Q: A tyrosine on a helix, with arginines around it, marks this site on fructose-1,6-bisphosphatase from leotiomyceta. The binder is a nanobody, and numbering runs sequentially along each chain, with no antibody scheme.

The target sequence, possibly a single domain, is: MRIPKKRAIYSVNEGNSHYWEDSTKEYFNSLKHPQDDGKPYSARYIGSMVADAYRTLLYGGIFAYPADKKSPKGKLRILYECAPMAMVFENAGGQAVNSKMQRMLEVVPESIHDRSGIYLGSHDEVEKVKLFHK

The starting nanobody is: QVQLVESGGGLVQAGGSLRLSCAASGRTRNIIFEGWFRQAPGKEREFVAVVELPDGITDYAHSVKGRFTISRDNAKNTVYLQMNSLKPEDTAVYYCAVLQMGSSGEVYLYWGQGTQVTVSS

How do the two meet?

A: Every structure and binding effect described here is predicted, and none is measured. That tyrosine, target Tyr59, touches binder Phe33, Phe47, Val50 and Glu52. Target Arg7 and Arg44, both in loops, form salt bridges with acidic residues of CDR2. CDR3 covers a helical, mostly nonpolar patch made of target Val50, Ala51, Tyr54 and Leu58, while the framework meets the start of the target chain.

Q: What does D59E, in the binder's CDR2, do in the first round?

A: It ranks higher and becomes the running best. Binder Asp59 has only a salt bridge to target Arg7. Glutamate keeps that, adds another to target Arg44 and lies against target Ile9 and Tyr59, probably because its extra methylene carries the same charge farther. Binder Phe47 also gains contact with target Pro4.

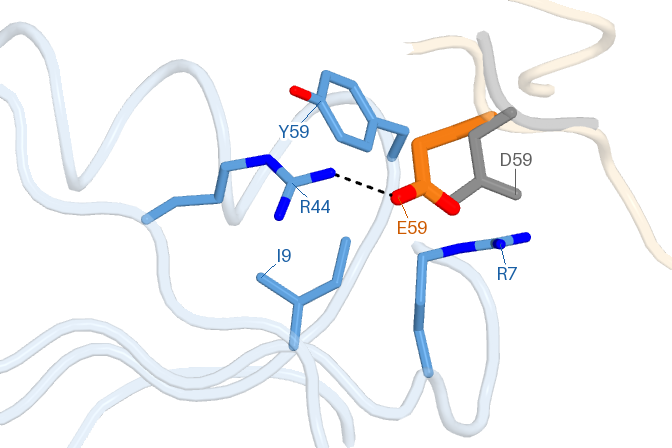
D59E is shown with the old side chain in gray, the new in orange, and target Arg7, Ile9, Arg44 and Tyr59 in blue. Dashes in these pictures mark polar contacts in a single prediction; the description keeps to bonds found in a majority of the models.

Q: And the opposite exchange in the same loop, E52D?

A: The predicted effect is negative, so Glu52 stays. Aspartate preserves the salt bridge to target Arg44 and the hydrogen bond to target Tyr59, but stops packing against the arginine. Binder Glu59 also loses target Arg7, and binder Phe47 loses target Pro4, so the cost may lie partly in those neighboring contacts.

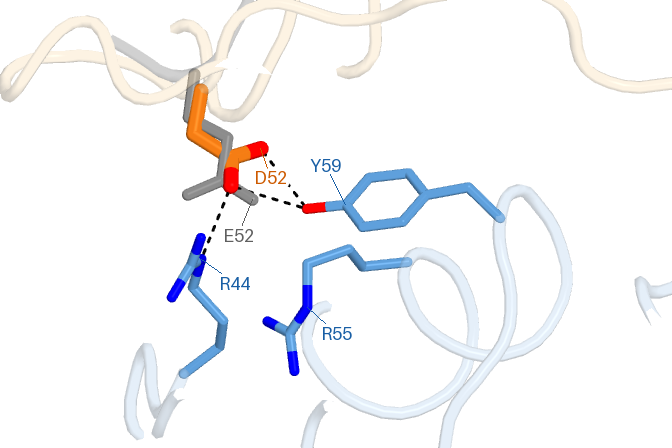
E52D is shown beside target Arg44, Arg55 and Tyr59.

Q: How does I32Y+F33L in CDR1 fare?

A: The modelled interface improves, and both substitutions carry forward. Binder Ile32 touches only target Ile46, whereas Tyr32 also rests on target Ala51 and hydrogen-bonds to its backbone. Binder Leu33 keeps the phenylalanine's contact with target Tyr59 but gives up target Leu58. A ring tipped with a hydroxyl seems well suited to a nonpolar surface with accessible backbone, though this round cannot divide the credit.

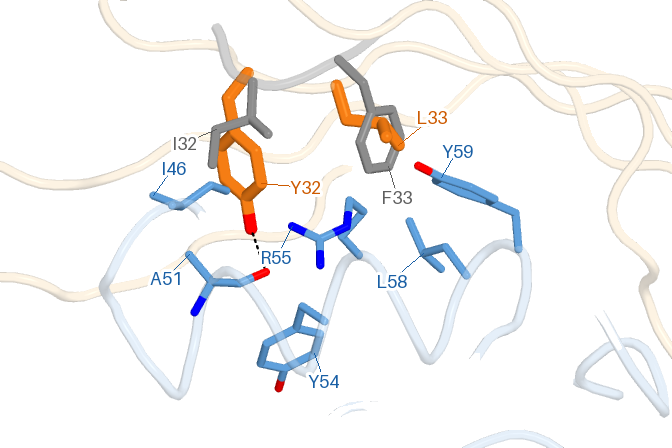
I32Y+F33L appears among target Ile46, Ala51, Leu58 and Tyr59.

Q: What about L99I in CDR3?

A: It ranks far lower, and Leu99 is kept. Either isomer contacts target Tyr54 and Leu58, although binder Trp111 now touches that leucine in place of binder Leu109. Branching closer to the backbone may disturb the loop, but the contacts alone do not explain so large a drop.

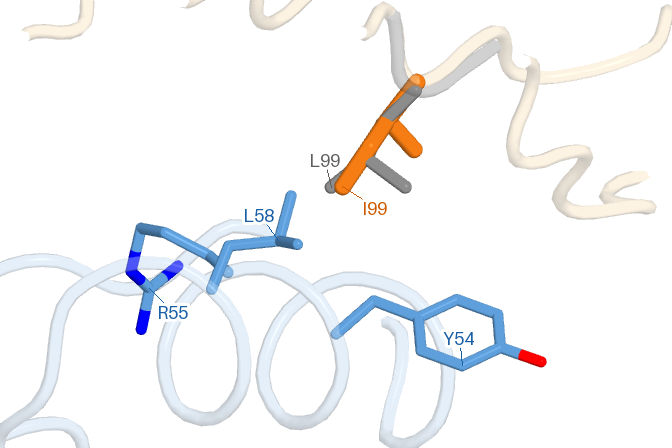
L99I is drawn with target Tyr54, Arg55 and Leu58.

Q: What happens with Y32E+V50L+V107G, one substitution in each CDR?

A: The combination is computed to be strongly unfavorable and is dropped. No reliable bound arrangement emerges, so only the old contacts offer clues. Binder Tyr32 lies on target Ile46 and Ala51, binder Val50 on target Tyr59, and binder Val107 on target Val50, Ala51 and Tyr54. A charge on a nonpolar surface, extra bulk or a missing side chain could each be responsible.

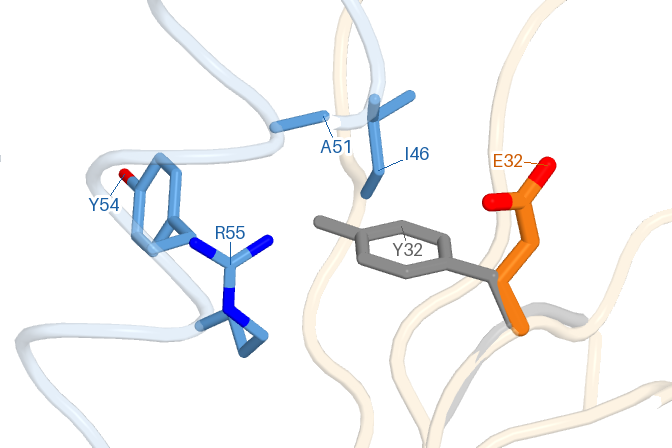
Y32E is laid onto the earlier design's pose, near target Ile46, Ala51, Tyr54 and Arg55.

Q: And L33F+L99V?

A: The modelled interface deteriorates sharply, so neither is kept. Binder Phe33 meets target Ile46 and Arg55, whereas Leu33 meets target Tyr59. The shorter Val99 only grazes target Tyr54 and Leu58, which leucine packs against. Binder Glu52 gains packing on target Tyr59, but binder Tyr32 loses its packing and hydrogen bond with target Ala51. Either a displaced CDR1 or thinner CDR3 packing could account for the loss.

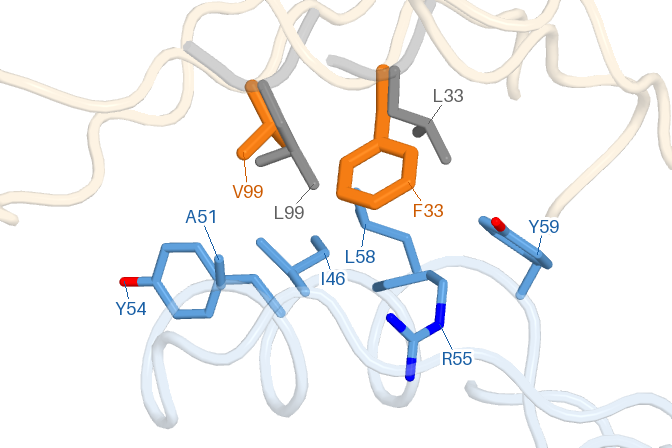
L33F+L99V is shown with target Ile46, Ala51, Tyr54, Arg55, Leu58 and Tyr59.

Q: Where does L33M+I57Q+E59M rank?

A: Far lower than the running best, which stands. The variant cannot be placed on the target with confidence. Beforehand, binder Leu33 touches target Tyr59, binder Ile57 skims target Arg44, and binder Glu59 pairs with target Arg7 and Arg44. Methionine cannot form those salt bridges, a plausible cause that is not separated from the other two changes.

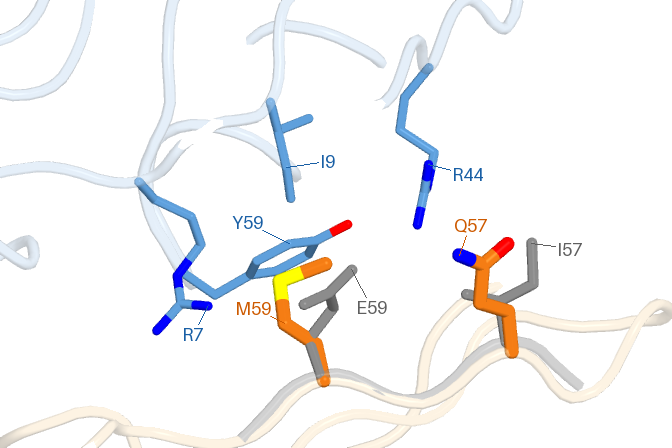
I57Q+E59M is overlaid on the earlier design's pose, with target Arg7, Ile9, Arg44 and Tyr59.

Q: What does E52D do now that the binder carries Tyr32 and Leu33?

A: The predicted effect is about neutral, and Glu52 remains. Aspartate again keeps the salt bridge to target Arg44 and the hydrogen bond to target Tyr59 while losing packing on the arginine. This time nothing is lost elsewhere, which suggests that tolerance for the shorter acid depends on its surroundings.

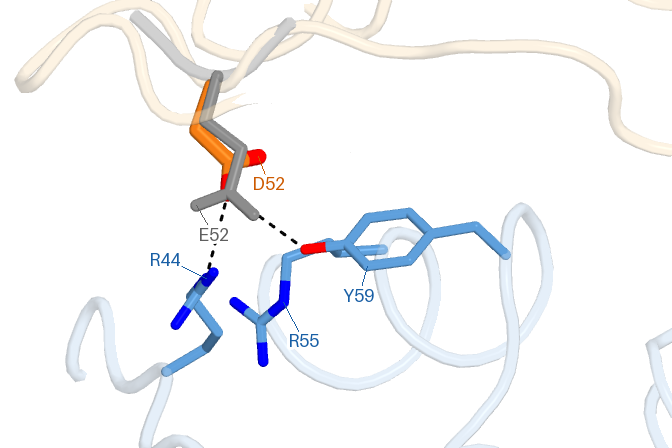
E52D is drawn against target Arg44, Arg55 and Tyr59.

Q: How about L99I+G105P, both in CDR3?

A: The pair is expected to hurt and is set aside. Binder Ile99 still touches target Tyr54 and Leu58, while Pro105 lacks even the glycine's faint contact with target Ser48. Binder Tyr32 moves its packing and hydrogen bond from target Ala51 to target Arg55, and binder Arg45 picks up target Met1. Since L99I is unfavorable alone, it probably contributes here.

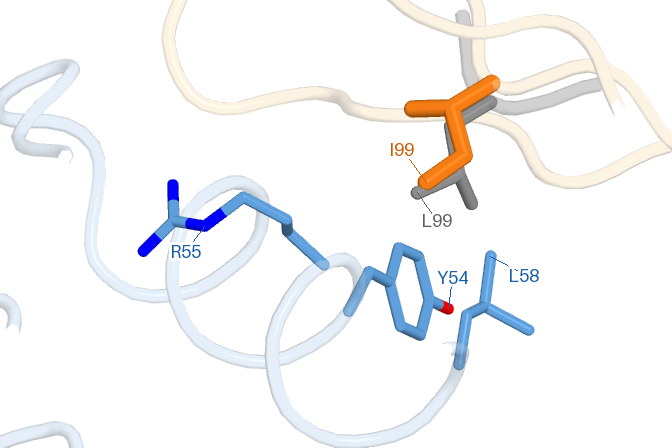
L99I appears next to target Tyr54, Arg55 and Leu58.

Q: What comes of P54S+I57W+T58I in CDR2?

A: It is computed to be favorable, and all three join the running best. Where binder Ile57 only brushes target Arg44, Trp57 lies against both that arginine and target Ser42. Binder Ser54 gains a light touch on the arginine, and binder position 58 has no lasting contact before or after.

Target Arg44 also gains a salt bridge from binder Asp55 and loses the one from binder Glu59, while binder Glu52 shifts its packing to target Arg55. A broad aromatic ring suits arginine's flat, charged end, but the gain belongs to the three substitutions together.

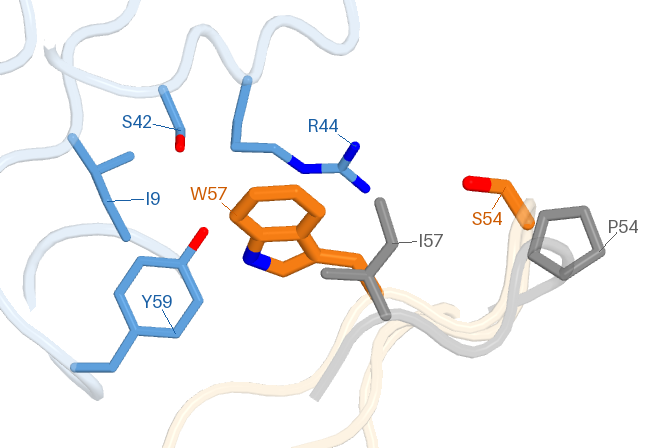
P54S+I57W is shown with target Ile9, Ser42, Arg44 and Tyr59.

Q: And E52L on its own?

A: The predicted effect is strongly negative, with no dependable placement on the target, so Glu52 stays. Leucine can make neither the salt bridge to target Arg44 nor the hydrogen bond to target Tyr59. Aspartate keeps both and costs less or nothing in earlier rounds, so the carboxylate appears to be what matters most.

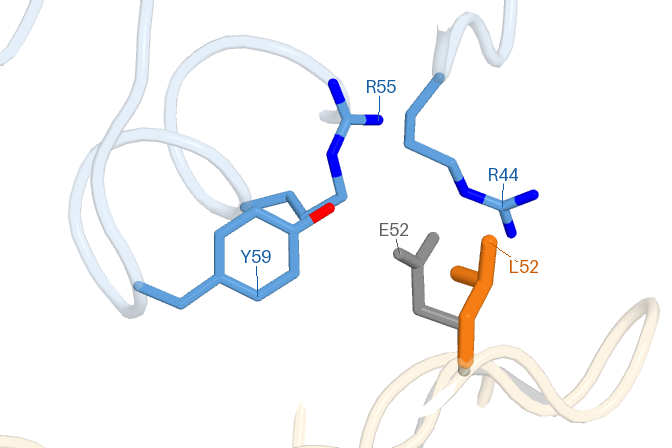
E52L is placed on the earlier design's pose, beside target Arg44, Arg55 and Tyr59.

Q: Y32I+E59D restores two starting residues. How does it compare?

A: It ranks lower and is not kept. Binder Ile32 holds target Ile46 but loses target Ala51, including the hydrogen bond. Binder Asp59 holds target Arg7 but leaves target Ile9 and Tyr59, which binder Trp57 now touches. Among other shifts, binder Leu99 loses target Leu58. The result fits a benefit from longer reach at the two positions, without separating them.

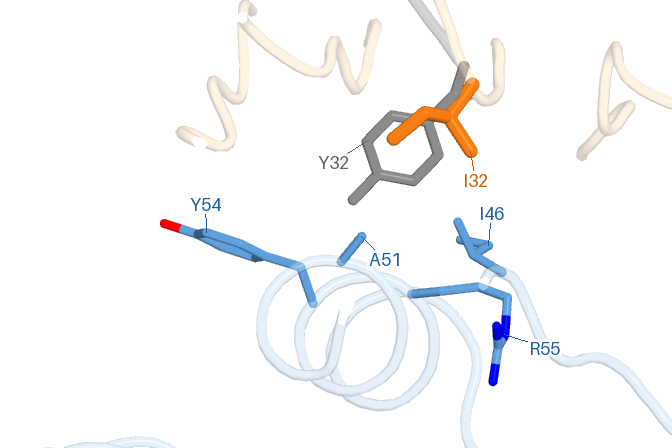
Y32I is drawn among target Ile46, Ala51, Tyr54 and Arg55.

Q: What is predicted for V50P+G105S+V107Q?

A: It is expected to hurt badly and is discarded, with no trustworthy complex to inspect. In the running best, binder Val50 sits on target Tyr59, binder Gly105 grazes target Val50, and binder Val107 covers target Val50, Ala51 and Tyr54. Proline may distort the backbone, and glutamine brings a polar amide to a nonpolar patch, but neither explanation is tested alone.

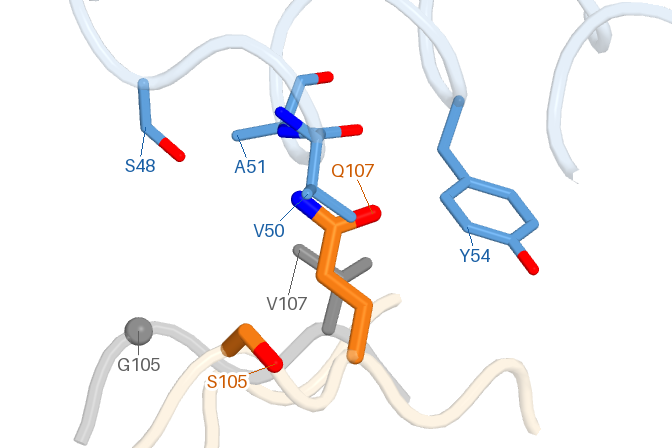
G105S+V107Q is laid onto the earlier design's pose, with target Ser48, Val50, Ala51 and Tyr54.

Q: And for L33Y+D55F+W57Y?

A: That variant ranks far lower, leaving the running best unchanged, and its position on the target is uncertain. It replaces binder Leu33, now resting on target Arg55, along with binder Asp55 and Trp57, both partners of target Arg44. Losing a charge and shrinking the ring beside that arginine could be costly, as could added bulk in CDR1.

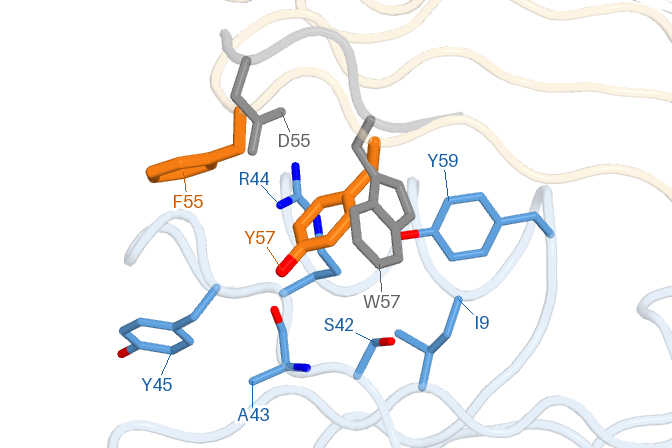
D55F+W57Y is overlaid on the earlier design's pose, near target Ser42, Ala43, Arg44 and Tyr45.

Q: What does W57Q do by itself?

A: The modelled interface deteriorates greatly, so Trp57 is retained. Glutamine still touches target Arg44 and even hydrogen-bonds to it, but loses target Ser42. The arginine also trades its salt bridge with binder Asp55 for one with binder Glu59. This single change supports a role for the tryptophan, whose broad face a hydrogen bond apparently cannot replace.

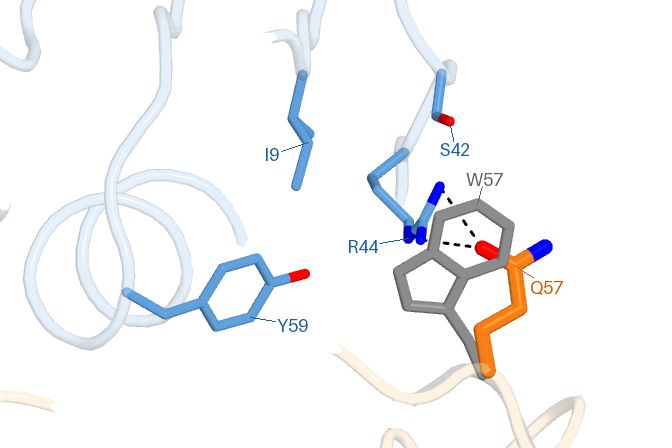
W57Q appears with target Ile9, Ser42, Arg44 and Tyr59.

Q: How does Y32V fare?

A: It is computed to be unfavorable, and Tyr32 stays. Valine scarcely reaches target Ile46 and loses both the packing and the hydrogen bond at target Ala51. Other contacts rearrange: binder Glu52 gains a salt bridge to target Arg55, for example, while binder Leu99 loses target Leu58. Like isoleucine, valine seems too short for this spot, and it has no hydroxyl to offer.

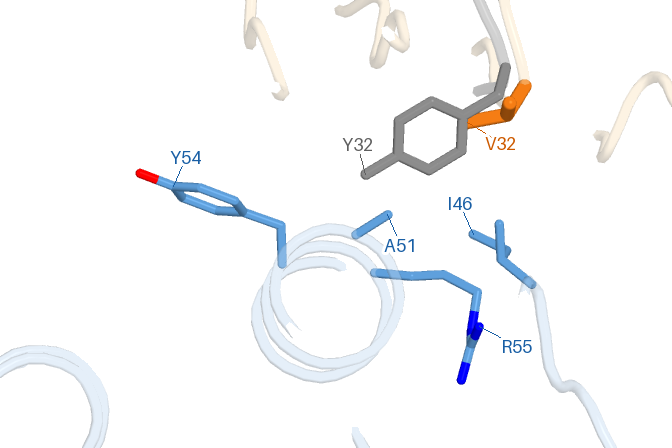
Y32V is shown beside target Ile46, Ala51, Tyr54 and Arg55.

Q: What about Y32N+E52Y+D55N?

A: The predicted effect is large and negative, so none is adopted. No convincing binding mode is found. Binder Glu52 and Asp55 both lose the charge that pairs with target Arg44, and the binder's ring over target Ile46 and Ala51 disappears. Earlier rounds suggest that several of these losses could contribute.

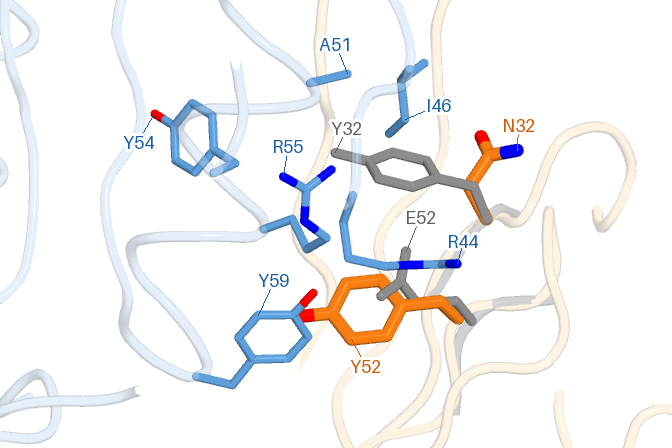
Y32N+E52Y is placed on the earlier design's pose, with target Arg44, Ile46, Ala51 and Tyr59.

Q: And D55P?

A: It ranks far lower, and Asp55 is kept. The bound arrangement is again unresolved. Proline removes the salt bridge to target Arg44, but it also restricts the CDR2 backbone, so the cause could be charge, loop shape or both.

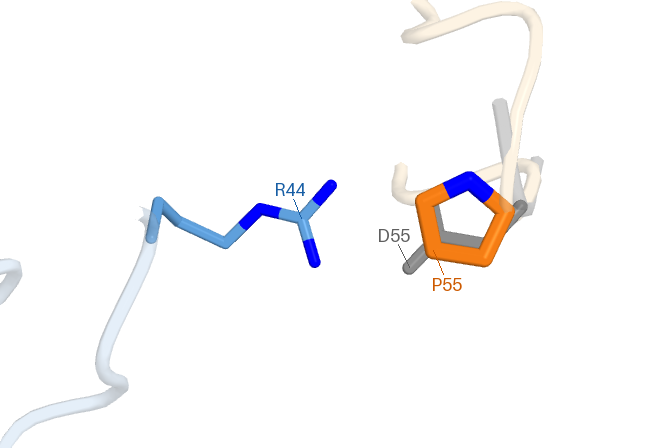
D55P is laid onto the earlier design's pose, next to target Arg44.

Q: Which design is best overall?

A: The one carrying I32Y+F33L+P54S+I57W+T58I+D59E. It ranks far higher than the start, and its interface is predicted with confidence.

Its sequence is: QVQLVESGGGLVQAGGSLRLSCAASGRTRNIYLEGWFRQAPGKEREFVAVVELSDGWIEYAHSVKGRFTISRDNAKNTVYLQMNSLKPEDTAVYYCAVLQMGSSGEVYLYWGQGTQVTVSS

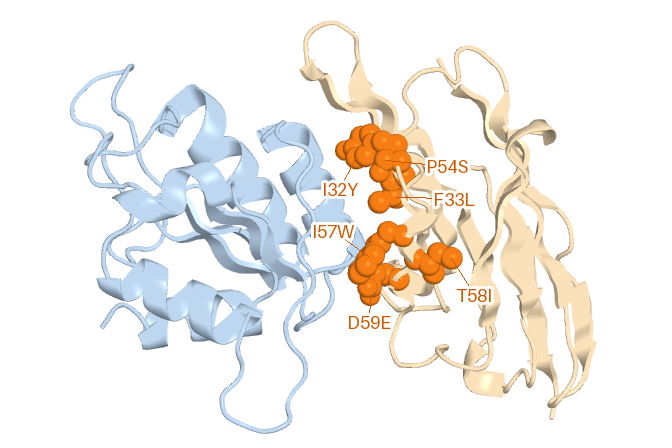
The whole final complex shows the target in pale blue and the binder in pale orange, with side chains that differ from the start as orange spheres.

Q: So what does this target want from a binder?

A: Around the target's arginines, the predictions favor acids and a large aromatic ring in CDR2. Binder Glu52 links target Arg44 and Tyr59, binder Asp55 pairs with the same arginine, and binder Trp57 lies against it. Binder Glu59 reaches target Arg7, Ile9 and Tyr59.

On the nonpolar patch, they favor binder Tyr32, which spans target Ile46 and Ala51 and bonds to the backbone, and binder Leu99 against target Tyr54 and Leu58. The binder's Val50, Val107, Leu109, Phe37 and Phe47 supply further modelled packing, though none is tested alone.

The predictions argue against removing the CDR2 acids, placing proline at binder position 55, exchanging Trp57 for a smaller polar residue, or shortening Tyr32. They also disfavor beta-branched side chains at binder position 99, where even an isomer of leucine is expected to hurt.